The surface we are looking at is a helical face of the lichenan-specific phosphotransferase enzyme IIA component from Holdemania filiformis. It has a nonpolar middle, with charged and polar side chains around the edges. The binder that covered it was a 65-residue minibinder, built from two helices and a connecting loop. All the structures and outcomes here were predicted by a model, and none came from an experiment.

The target sequence: MKMNQRDQKEMLNCSLEIIMHAGNARELCMAAVKKAMSNEMDEANAKLQEARVEFTEAHQSQTKLLTENAQAVSAEKVGIIPDILMVHAQDHFNAAYIDIDFSGLIIGLYQEVNALKEEIKELKTK

The starting binder: MTKRERVERAERRDDAANDRYTQALLDVFYAYDFGGFSPRLHRRALRKKREFQAATANALRVIAS

Co-folded model of the target and the binder:
């Protein structure tokens, strides 16, 4: 079944919403890592949590698409046929998911690096 | 104004708010893919989203009246 103009606009908005929220989440991940590099660990973790909140917003738009497809299948209609912009939005969605996970690992690594720097400083002052 | 006329007006305002929201989202997309992420445009898009949601809620209330 072909989508009408209102459905087409909703799909466009969903794809663009995913790109917007995933893009912001990725920027927040970078900011979080930079805070960890400067040993501002509370701010780093706060920025990472903010990134997770942004990703949840992108996930809500993705869930809307999945729900619409499930409803079409339940009504014995053709499911959603993704266009190129929707595929592009999925790429941003997955990239943000990965960035959040790796940013968490990198922040943990900098916590250890910052602790080692302090140990070295203390050894040098003996 | 008749109920039909009030509904048509509310639906036109809802459509216009949707168009403005879509344009704000496109502005974010363009900035992101060609010039980098813009927090200003992101905040503007969120404001347009709230305006669109309000217009939709109003149209639904008019229809139900």
């Amino acid at each position: 079944m072909k989508m009408n103009q209102r459905d087409q606009k909703e799909m466009l908005n969903c794809s663009l919403e995913i790109i917007m929220h995933a893009g912001n989440a990725r920027e927040l991940c970078m900011a979080a890592v930079k805070k960890a590099m400067s040993n501002e660990m509370d701010e780093a973790n706060a920025k990472l949590q903010e990134a997770r909140v942004e990703f949840t917003e992108a996930h809500q738009s993705q869930t809307k698409l999945l729900t619409e497809n499930a409803q079409a299948v339940s009504a014995e209609k053709v499911g959603i046929i993704p266009d190129i912009l929707m595929v592009h939005a999925q790429d941003h969605f997955n990239a943000a998911y990965i960035d959040i996970d790796f940013s968490g690992l990198i922040i943990g690594l900098y916590q250890e690096v910052n602790a080692l720097k302090e140990e070295i400083k203390e050894l040098k002052t003996k | 104004m008749t109920k039909r006329e009030r509904v048509e007006r509310a639906e036109r305002r809802d459509d216009a708010a949707n168009d403005r929201y879509t344009q704000a989202l496109l502005d974010v997309f363009y900035a992101y893919d060609f010039g980098g992420f813009s927090p200003r445009l992101h905040r503007r898009a969120l404001r347009k989203k709230r305006e669109f949601q309000a217009a939709t809620a109003n149209a639904l209330r008019v229809i139900a009246s």

The binder's first helix made most of the contacts. At one end, its Asp19 paired with target Lys9, while Asn18 and Thr22 hydrogen-bonded to target Asn13 and Tyr21 to target Glu17. Farther along, binder Leu25, Leu26, Val28 and Phe29 covered the target's Leu16, Ile19, Met20 and Leu85, and binder Tyr32 and Asp33 reached the target's His92 and His88, respectively. Phe37 in the loop and His42 and Ala45 on the second helix completed the interface.

Each variant was compared with the parent, meaning the best design up to that point. In a replacement, the position always belongs to the binder.

The D14H+F29M+H42L change was predicted to hurt binding. The model could not place this variant on the target with confidence, so we have only the old contacts to go on. Asp14 had grazed target Arg6, Phe29 had rested against target Leu16, Ile19 and Leu85, and His42 had hydrogen-bonded to target Glu54. Losing the aromatic ring or the hydrogen bond could have mattered, but the replacements came together and none can be singled out.

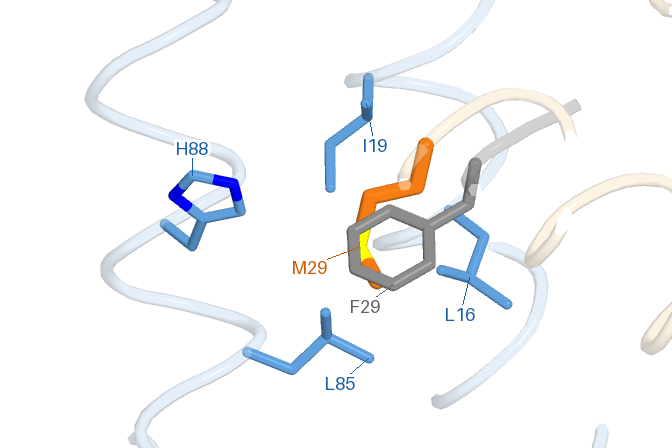
F29M is shown with target Leu16, Ile19, Leu85 and His88, with the old side chain gray, the new one orange and the target's residues blue. Only one of the repeated predictions is pictured each time, with dashes for its possible hydrogen bonds; only those that persist from model to model count as bonds in the text.

Under D14E, predicted affinity for the target held steady. The longer glutamate turned a glancing contact with target Arg6 into a salt bridge, while the hydrogen bond from binder Asp33 to target His88 disappeared. The gain and loss may have cancelled, or a charge pair at the edge may have been worth little. The starting design remained the parent.

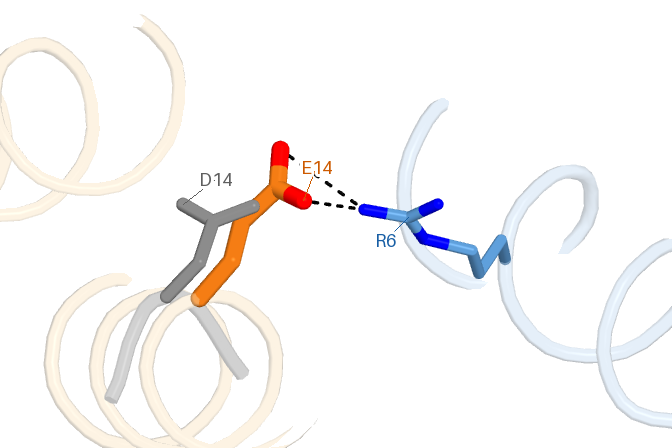
D14E is shown beside target Arg6.

The modeled complex suggested that V28F+H42R+L60E, versus the parent, tightened binding. Phe28 lay against target Met20, as the valine had, but with a larger side chain. Arg42 kept the histidine's contacts with target Met20 and Asn24, and formed a salt bridge with Glu54 where there had been a hydrogen bond. Position 60 had no lasting contact before or after, and binder Leu46 now joined the group around Met20. Better cover of the methionine and the new charge pair are both plausible contributors, though neither was tested alone. This variant became the parent, with all three replacements.

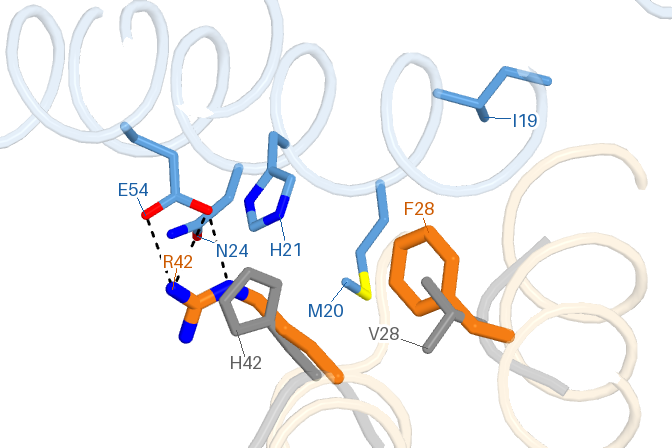
H42R and V28F are shown with target Ile19, Met20, His21, Asn24 and Glu54.

D33E was expected to strengthen the complex. Near the end of the first helix, the aspartate had hydrogen-bonded only to target His88. Glutamate bonded to both His88 and His92, and also lay against His88. It carries the same charge on a chain one carbon longer, so the extra reach is the likely explanation. Glu33 was carried forward in the new parent.

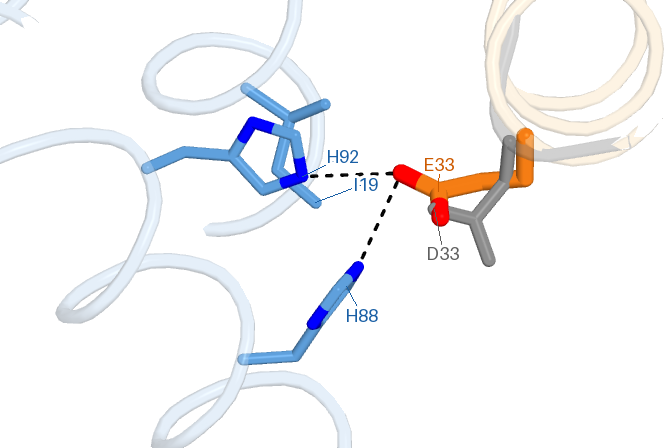
D33E is shown with target Ile19, His88 and His92.

The E33L change hurt binding in the prediction. Leucine cannot hydrogen-bond through its side chain, and it made no lasting contact with the target in place of the bonds to His88 and His92. Nonpolar bulk was apparently no substitute for a polar partner here, and the parent kept its glutamate.

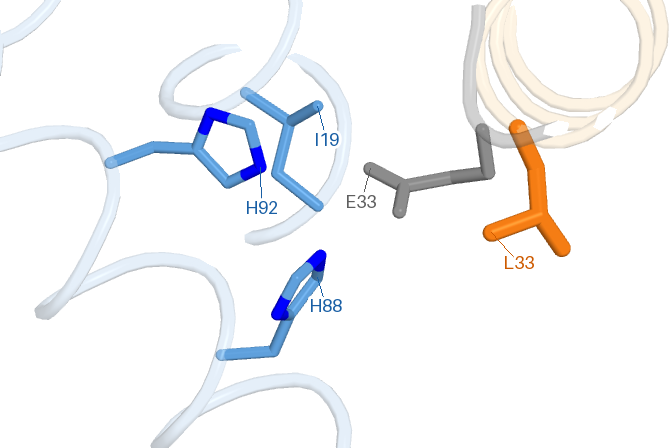
E33L is shown with target Ile19, His88 and His92.

Under L46R, computed affinity went down. Leu46, on the second helix, had sat against target Met20. The arginine only skimmed Met20, His21, Glu54 and Glu57, forming no salt bridge despite the nearby acids. It seems to have given up a useful nonpolar contact for little in return, so Leu46 stayed.

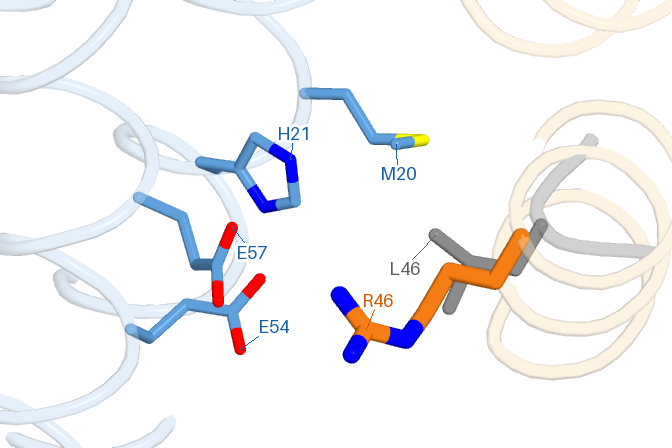
L46R is shown with target Met20, His21, Glu54 and Glu57.

The model suggested that F29Y did not appreciably change binding. Tyrosine preserved the phenylalanine's contacts with target Leu16, Ile19 and Leu85, and also touched His88. The shared aromatic ring probably did the work, with the hydroxyl simply tolerated. The parent retained Phe29.

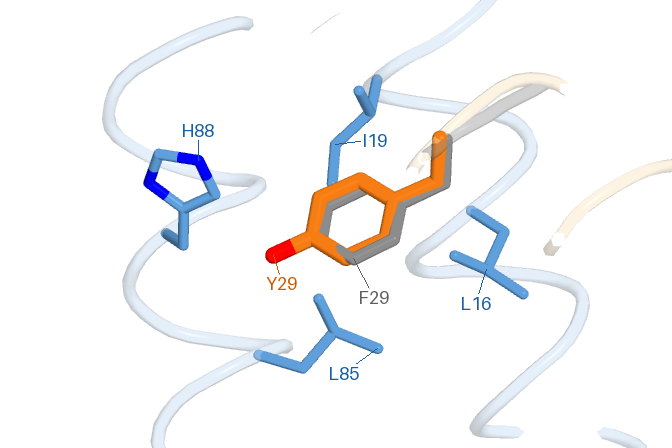
F29Y is shown with target Leu16, Ile19, Leu85 and His88.

N58Y was expected to leave the complex essentially unchanged. This position lies late in the second helix, where neither asparagine nor tyrosine made sustained contact with the target. The new ring had no partner, and it was not kept.

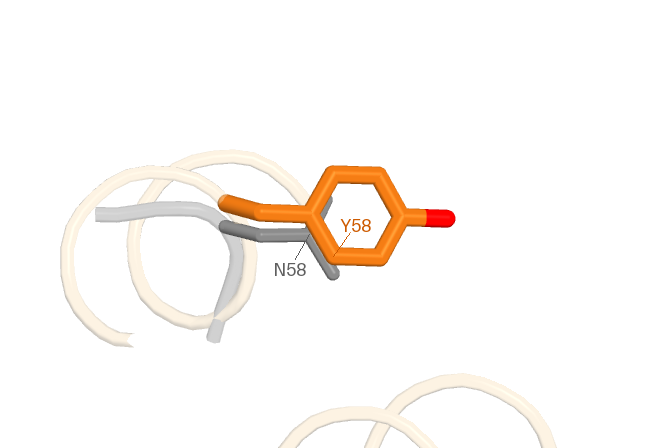
N58Y is shown with no target residue near enough to draw.

The R44K change was predicted to be neutral for binding. Although position 44 sits next to Ala45 in the sequence, neither arginine nor lysine engaged the target from there. Swapping one positive side chain for another outside the interface understandably did little, and the parent stood.

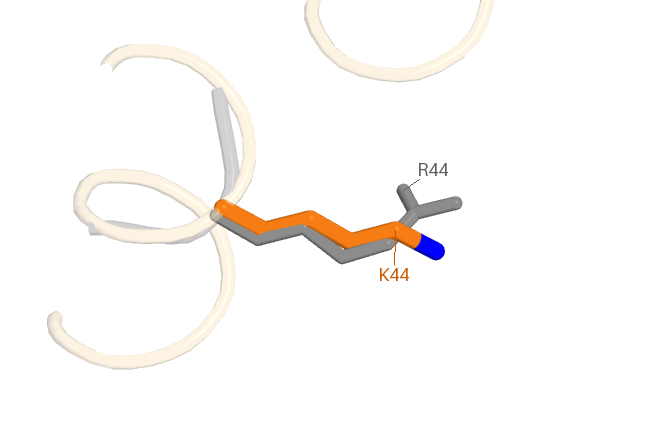
R44K is shown without target residues, as none lies close enough.

Under N18I+E33N+L46I, predicted affinity went down sharply. Ile18 touched target Arg6 and Lys9 but could not make the asparagine's hydrogen bond to Asn13. Asn33, shorter than glutamate and uncharged, lost hold of both target histidines. Ile46 only brushed target Met20, perhaps because it branches closer to the backbone than leucine does. Separate parts of the interface were thinned at once, so we cannot apportion the loss, and none of these replacements was kept.

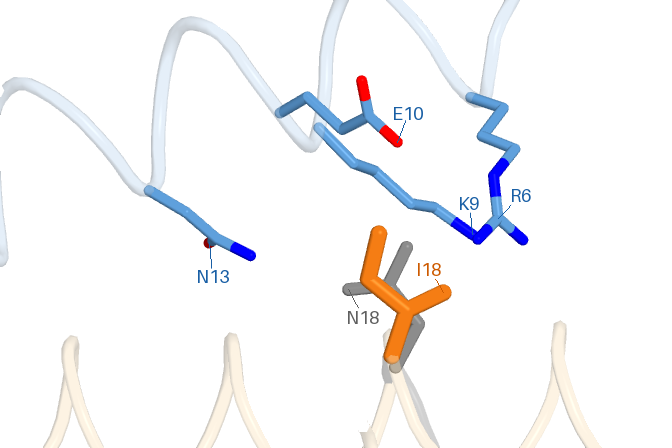
N18I is shown with target Arg6, Lys9, Glu10 and Asn13.

The modeled complex suggested that A45F loosened binding substantially. Ala45 had fitted against target Met20 from the second helix. Phenylalanine reached both Met20 and Glu17, and binder Lys49 gained a salt bridge with Glu17. But look at the neighbors: binder Leu25 and Leu46 both came off Met20, and Thr22 came off target Leu12. The large ring probably acted as a wedge in a space suited to a methyl group. The alanine stayed.

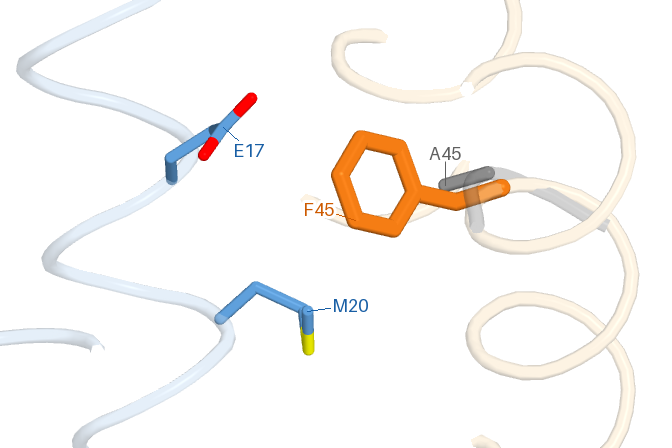
A45F is shown with target Glu17 and Met20.

L26E was expected to leave the complex about as strong as before. Leu26 had rested on target Leu16, whereas glutamate only grazed Leu12 and Leu16. You might expect a penalty for trading a nonpolar contact for a charge, but this position may lie far enough toward the rim for the carboxylate to remain in water. With no gain, the parent kept its leucine.

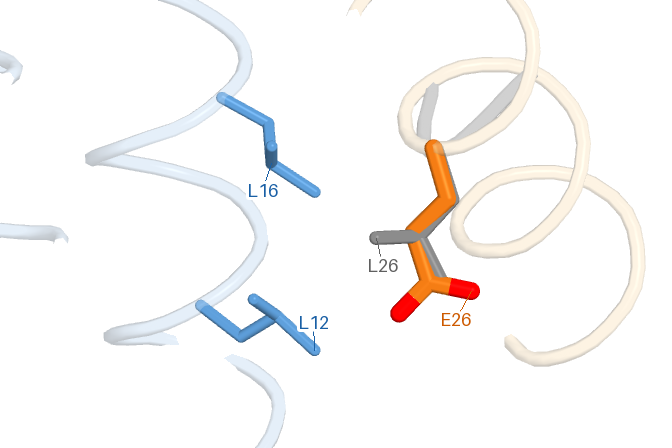
L26E is shown with target Leu12 and Leu16.

The N18Q change was neutral for predicted binding. Glutamine still lay along target Lys9 but gave up the hydrogen bond to Asn13. That bond therefore looked dispensable, possibly because binder Thr22 also bonded to Asn13. The parent was unchanged.

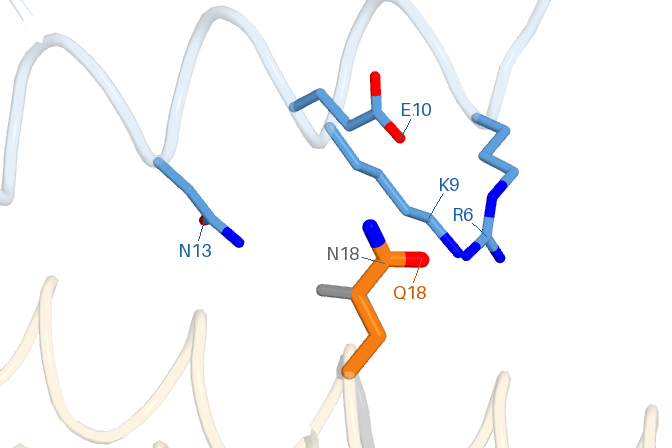
N18Q is shown with target Arg6, Lys9, Glu10 and Asn13.

Under L25Y, modeled affinity fell steeply. Leu25 had occupied the middle of the first helix's footprint, touching target Asn13, Leu16, Glu17 and Met20. Tyrosine lost Asn13, and binder Ala45 lost Met20, while the salt bridge from binder Lys49 to Glu17 appeared again. A long, flat ring probably could not fit the leucine's space without shifting the helices around it. Leu25 was retained.

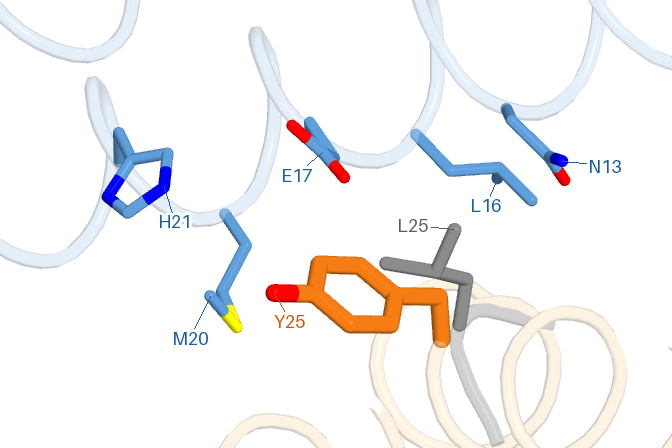
L25Y is shown with target Asn13, Leu16, Glu17, Met20 and His21.

The model suggested that L25H also loosened binding by a large margin. Locally, histidine touched everything leucine had, and added hydrogen bonds to target Asn13 and the backbone of Leu16 and Glu17. Binder Lys49 again paired with Glu17. Yet binder Asn18 lost its bond to Asn13, Tyr21 no longer lay against Glu17, and Thr22 left target Leu12. As with tyrosine, a rigid ring with polar character seems to have disturbed the surrounding fit, and the variant was dropped.

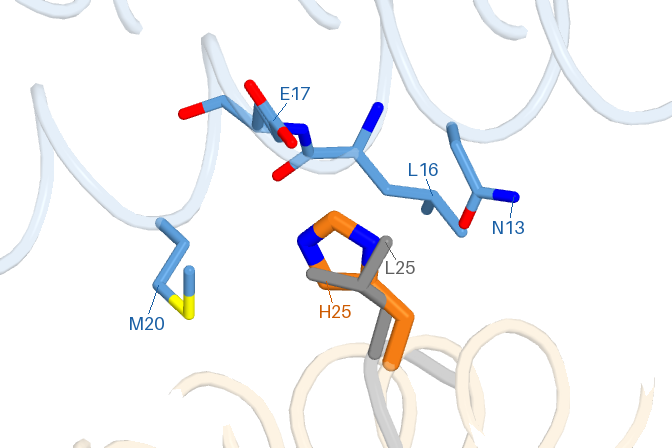
L25H is shown with target Asn13, Leu16, Glu17 and Met20.

D14N+T22R+L25F was expected to weaken the complex greatly. Asn14 lost the aspartate's faint contact with target Arg6. Arg22 kept the threonine's contacts with Leu12 and Asn13, but put a positive charge next to target Lys9, and the salt bridges from binder Asp15 to Arg6 and Asp19 to Lys9 vanished. Phe25 resembled the earlier tyrosine: it lost Asn13, binder Ala45 left Met20, and Lys49 paired with Glu17. Repulsion and crowding could both have contributed, and the parent stood.

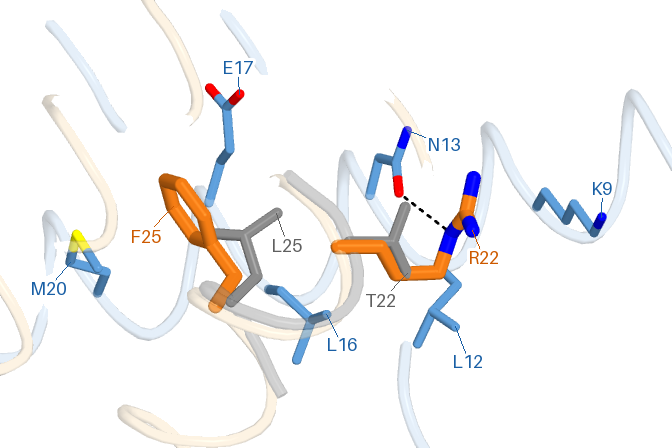
T22R and L25F are shown with target Lys9, Leu12, Asn13, Leu16, Glu17 and Met20.

The F29L change was predicted to hurt binding. Leucine still met target Leu16 and Ile19, but no longer reached Leu85. Both phenylalanine and tyrosine had spanned that whole patch, which suggests that being nonpolar was not enough and the reach of a ring mattered. Phe29 stayed.

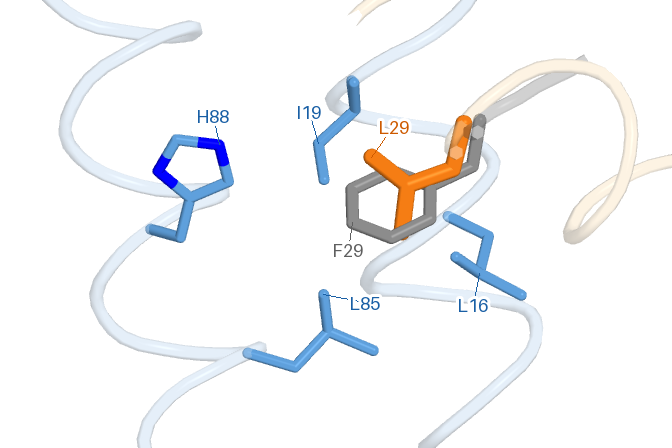
F29L is shown with target Leu16, Ile19, Leu85 and His88.

Under N18Y+Y21T+L26Y, computed affinity dropped a long way. Tyr18 lay against target Lys9 and Asn13, hydrogen-bonding to the Lys9 backbone rather than to Asn13. The short Thr21 only grazed Asn13 and lost the tyrosine's hold on Glu17, which formed a salt bridge with binder Lys49. Tyr26 touched target Leu12 as well as Leu16, while binder Thr22 lost Leu12. Removing Tyr21 is a plausible cause, but the added rings may also have been responsible. None of this was carried forward.

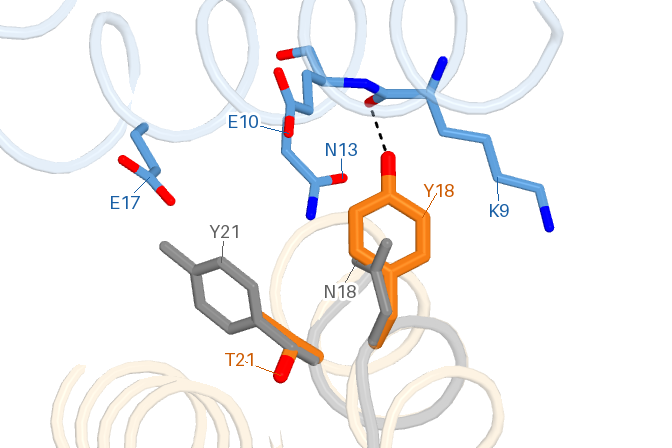
N18Y and Y21T are shown with target Lys9, Glu10, Asn13 and Glu17.

The modeling suggested that L25R+Y32F+E33D loosened binding severely. It gave no reliable placement for the binder, so the new contacts are unknown. Arginine brought a charge to the position beside target Leu16 and Met20. Phenylalanine removed the hydroxyl from a ring that had touched target Ile19, Gly23 and His92, and aspartate undid the lengthening that had reached both histidines. Earlier variants cast suspicion on positions 25 and 33, but Y32F was never tested alone. The parent remained in place.

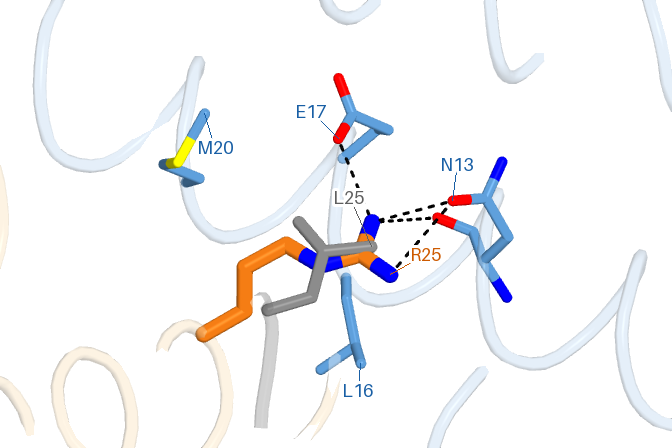
L25R is shown with target Asn13, Leu16, Glu17 and Met20.

The best design overall was therefore V28F+D33E+H42R+L60E. It was predicted to bind far better than the starting design, and the model was confident in its interface.

Its sequence: MTKRERVERAERRDDAANDRYTQALLDFFYAYEFGGFSPRLRRRALRKKREFQAATANAERVIAS

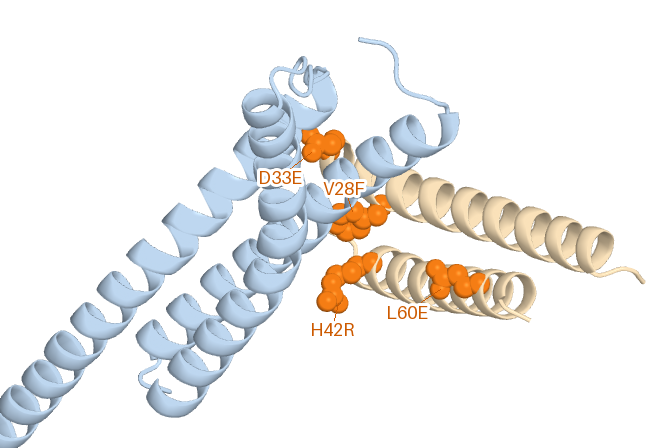
The whole final complex is shown with the target pale blue, the binder pale orange and the side chains that differ from the start as orange spheres.

So what does this target want from a binder? The predictions favored a closely fitted nonpolar center over its Leu16, Ile19, Met20 and Leu85. On the binder, that meant leucine at 25, an aromatic ring at 29, a small alanine at 45 and leucine at 46. Around that center, they favored glutamate at 33, long enough to reach target His88 and His92. Phe28 against Met20 and Arg42 paired with Glu54 were favored as part of a combination. The best design also kept Asp15 and Asp19 opposite target Arg6 and Lys9, Tyr21 and Thr22 by Glu17 and Asn13, and Tyr32 and Phe37 near Gly23, though none of these was tested alone. Positions 14, 18, 26, 44 and 58 each tolerated the single replacement tried there.

The predictions argued against rings at 25, bulk at 45, arginine at 46, and leucine at 29 or 33. Less directly, they argued against a positive charge beside target Lys9. They also gave reason to look beyond any one new contact: the salt bridge from binder Lys49 to target Glu17 appeared repeatedly in variants with much weaker predicted binding. The favored designs extended their polar contacts while keeping the nonpolar center intact.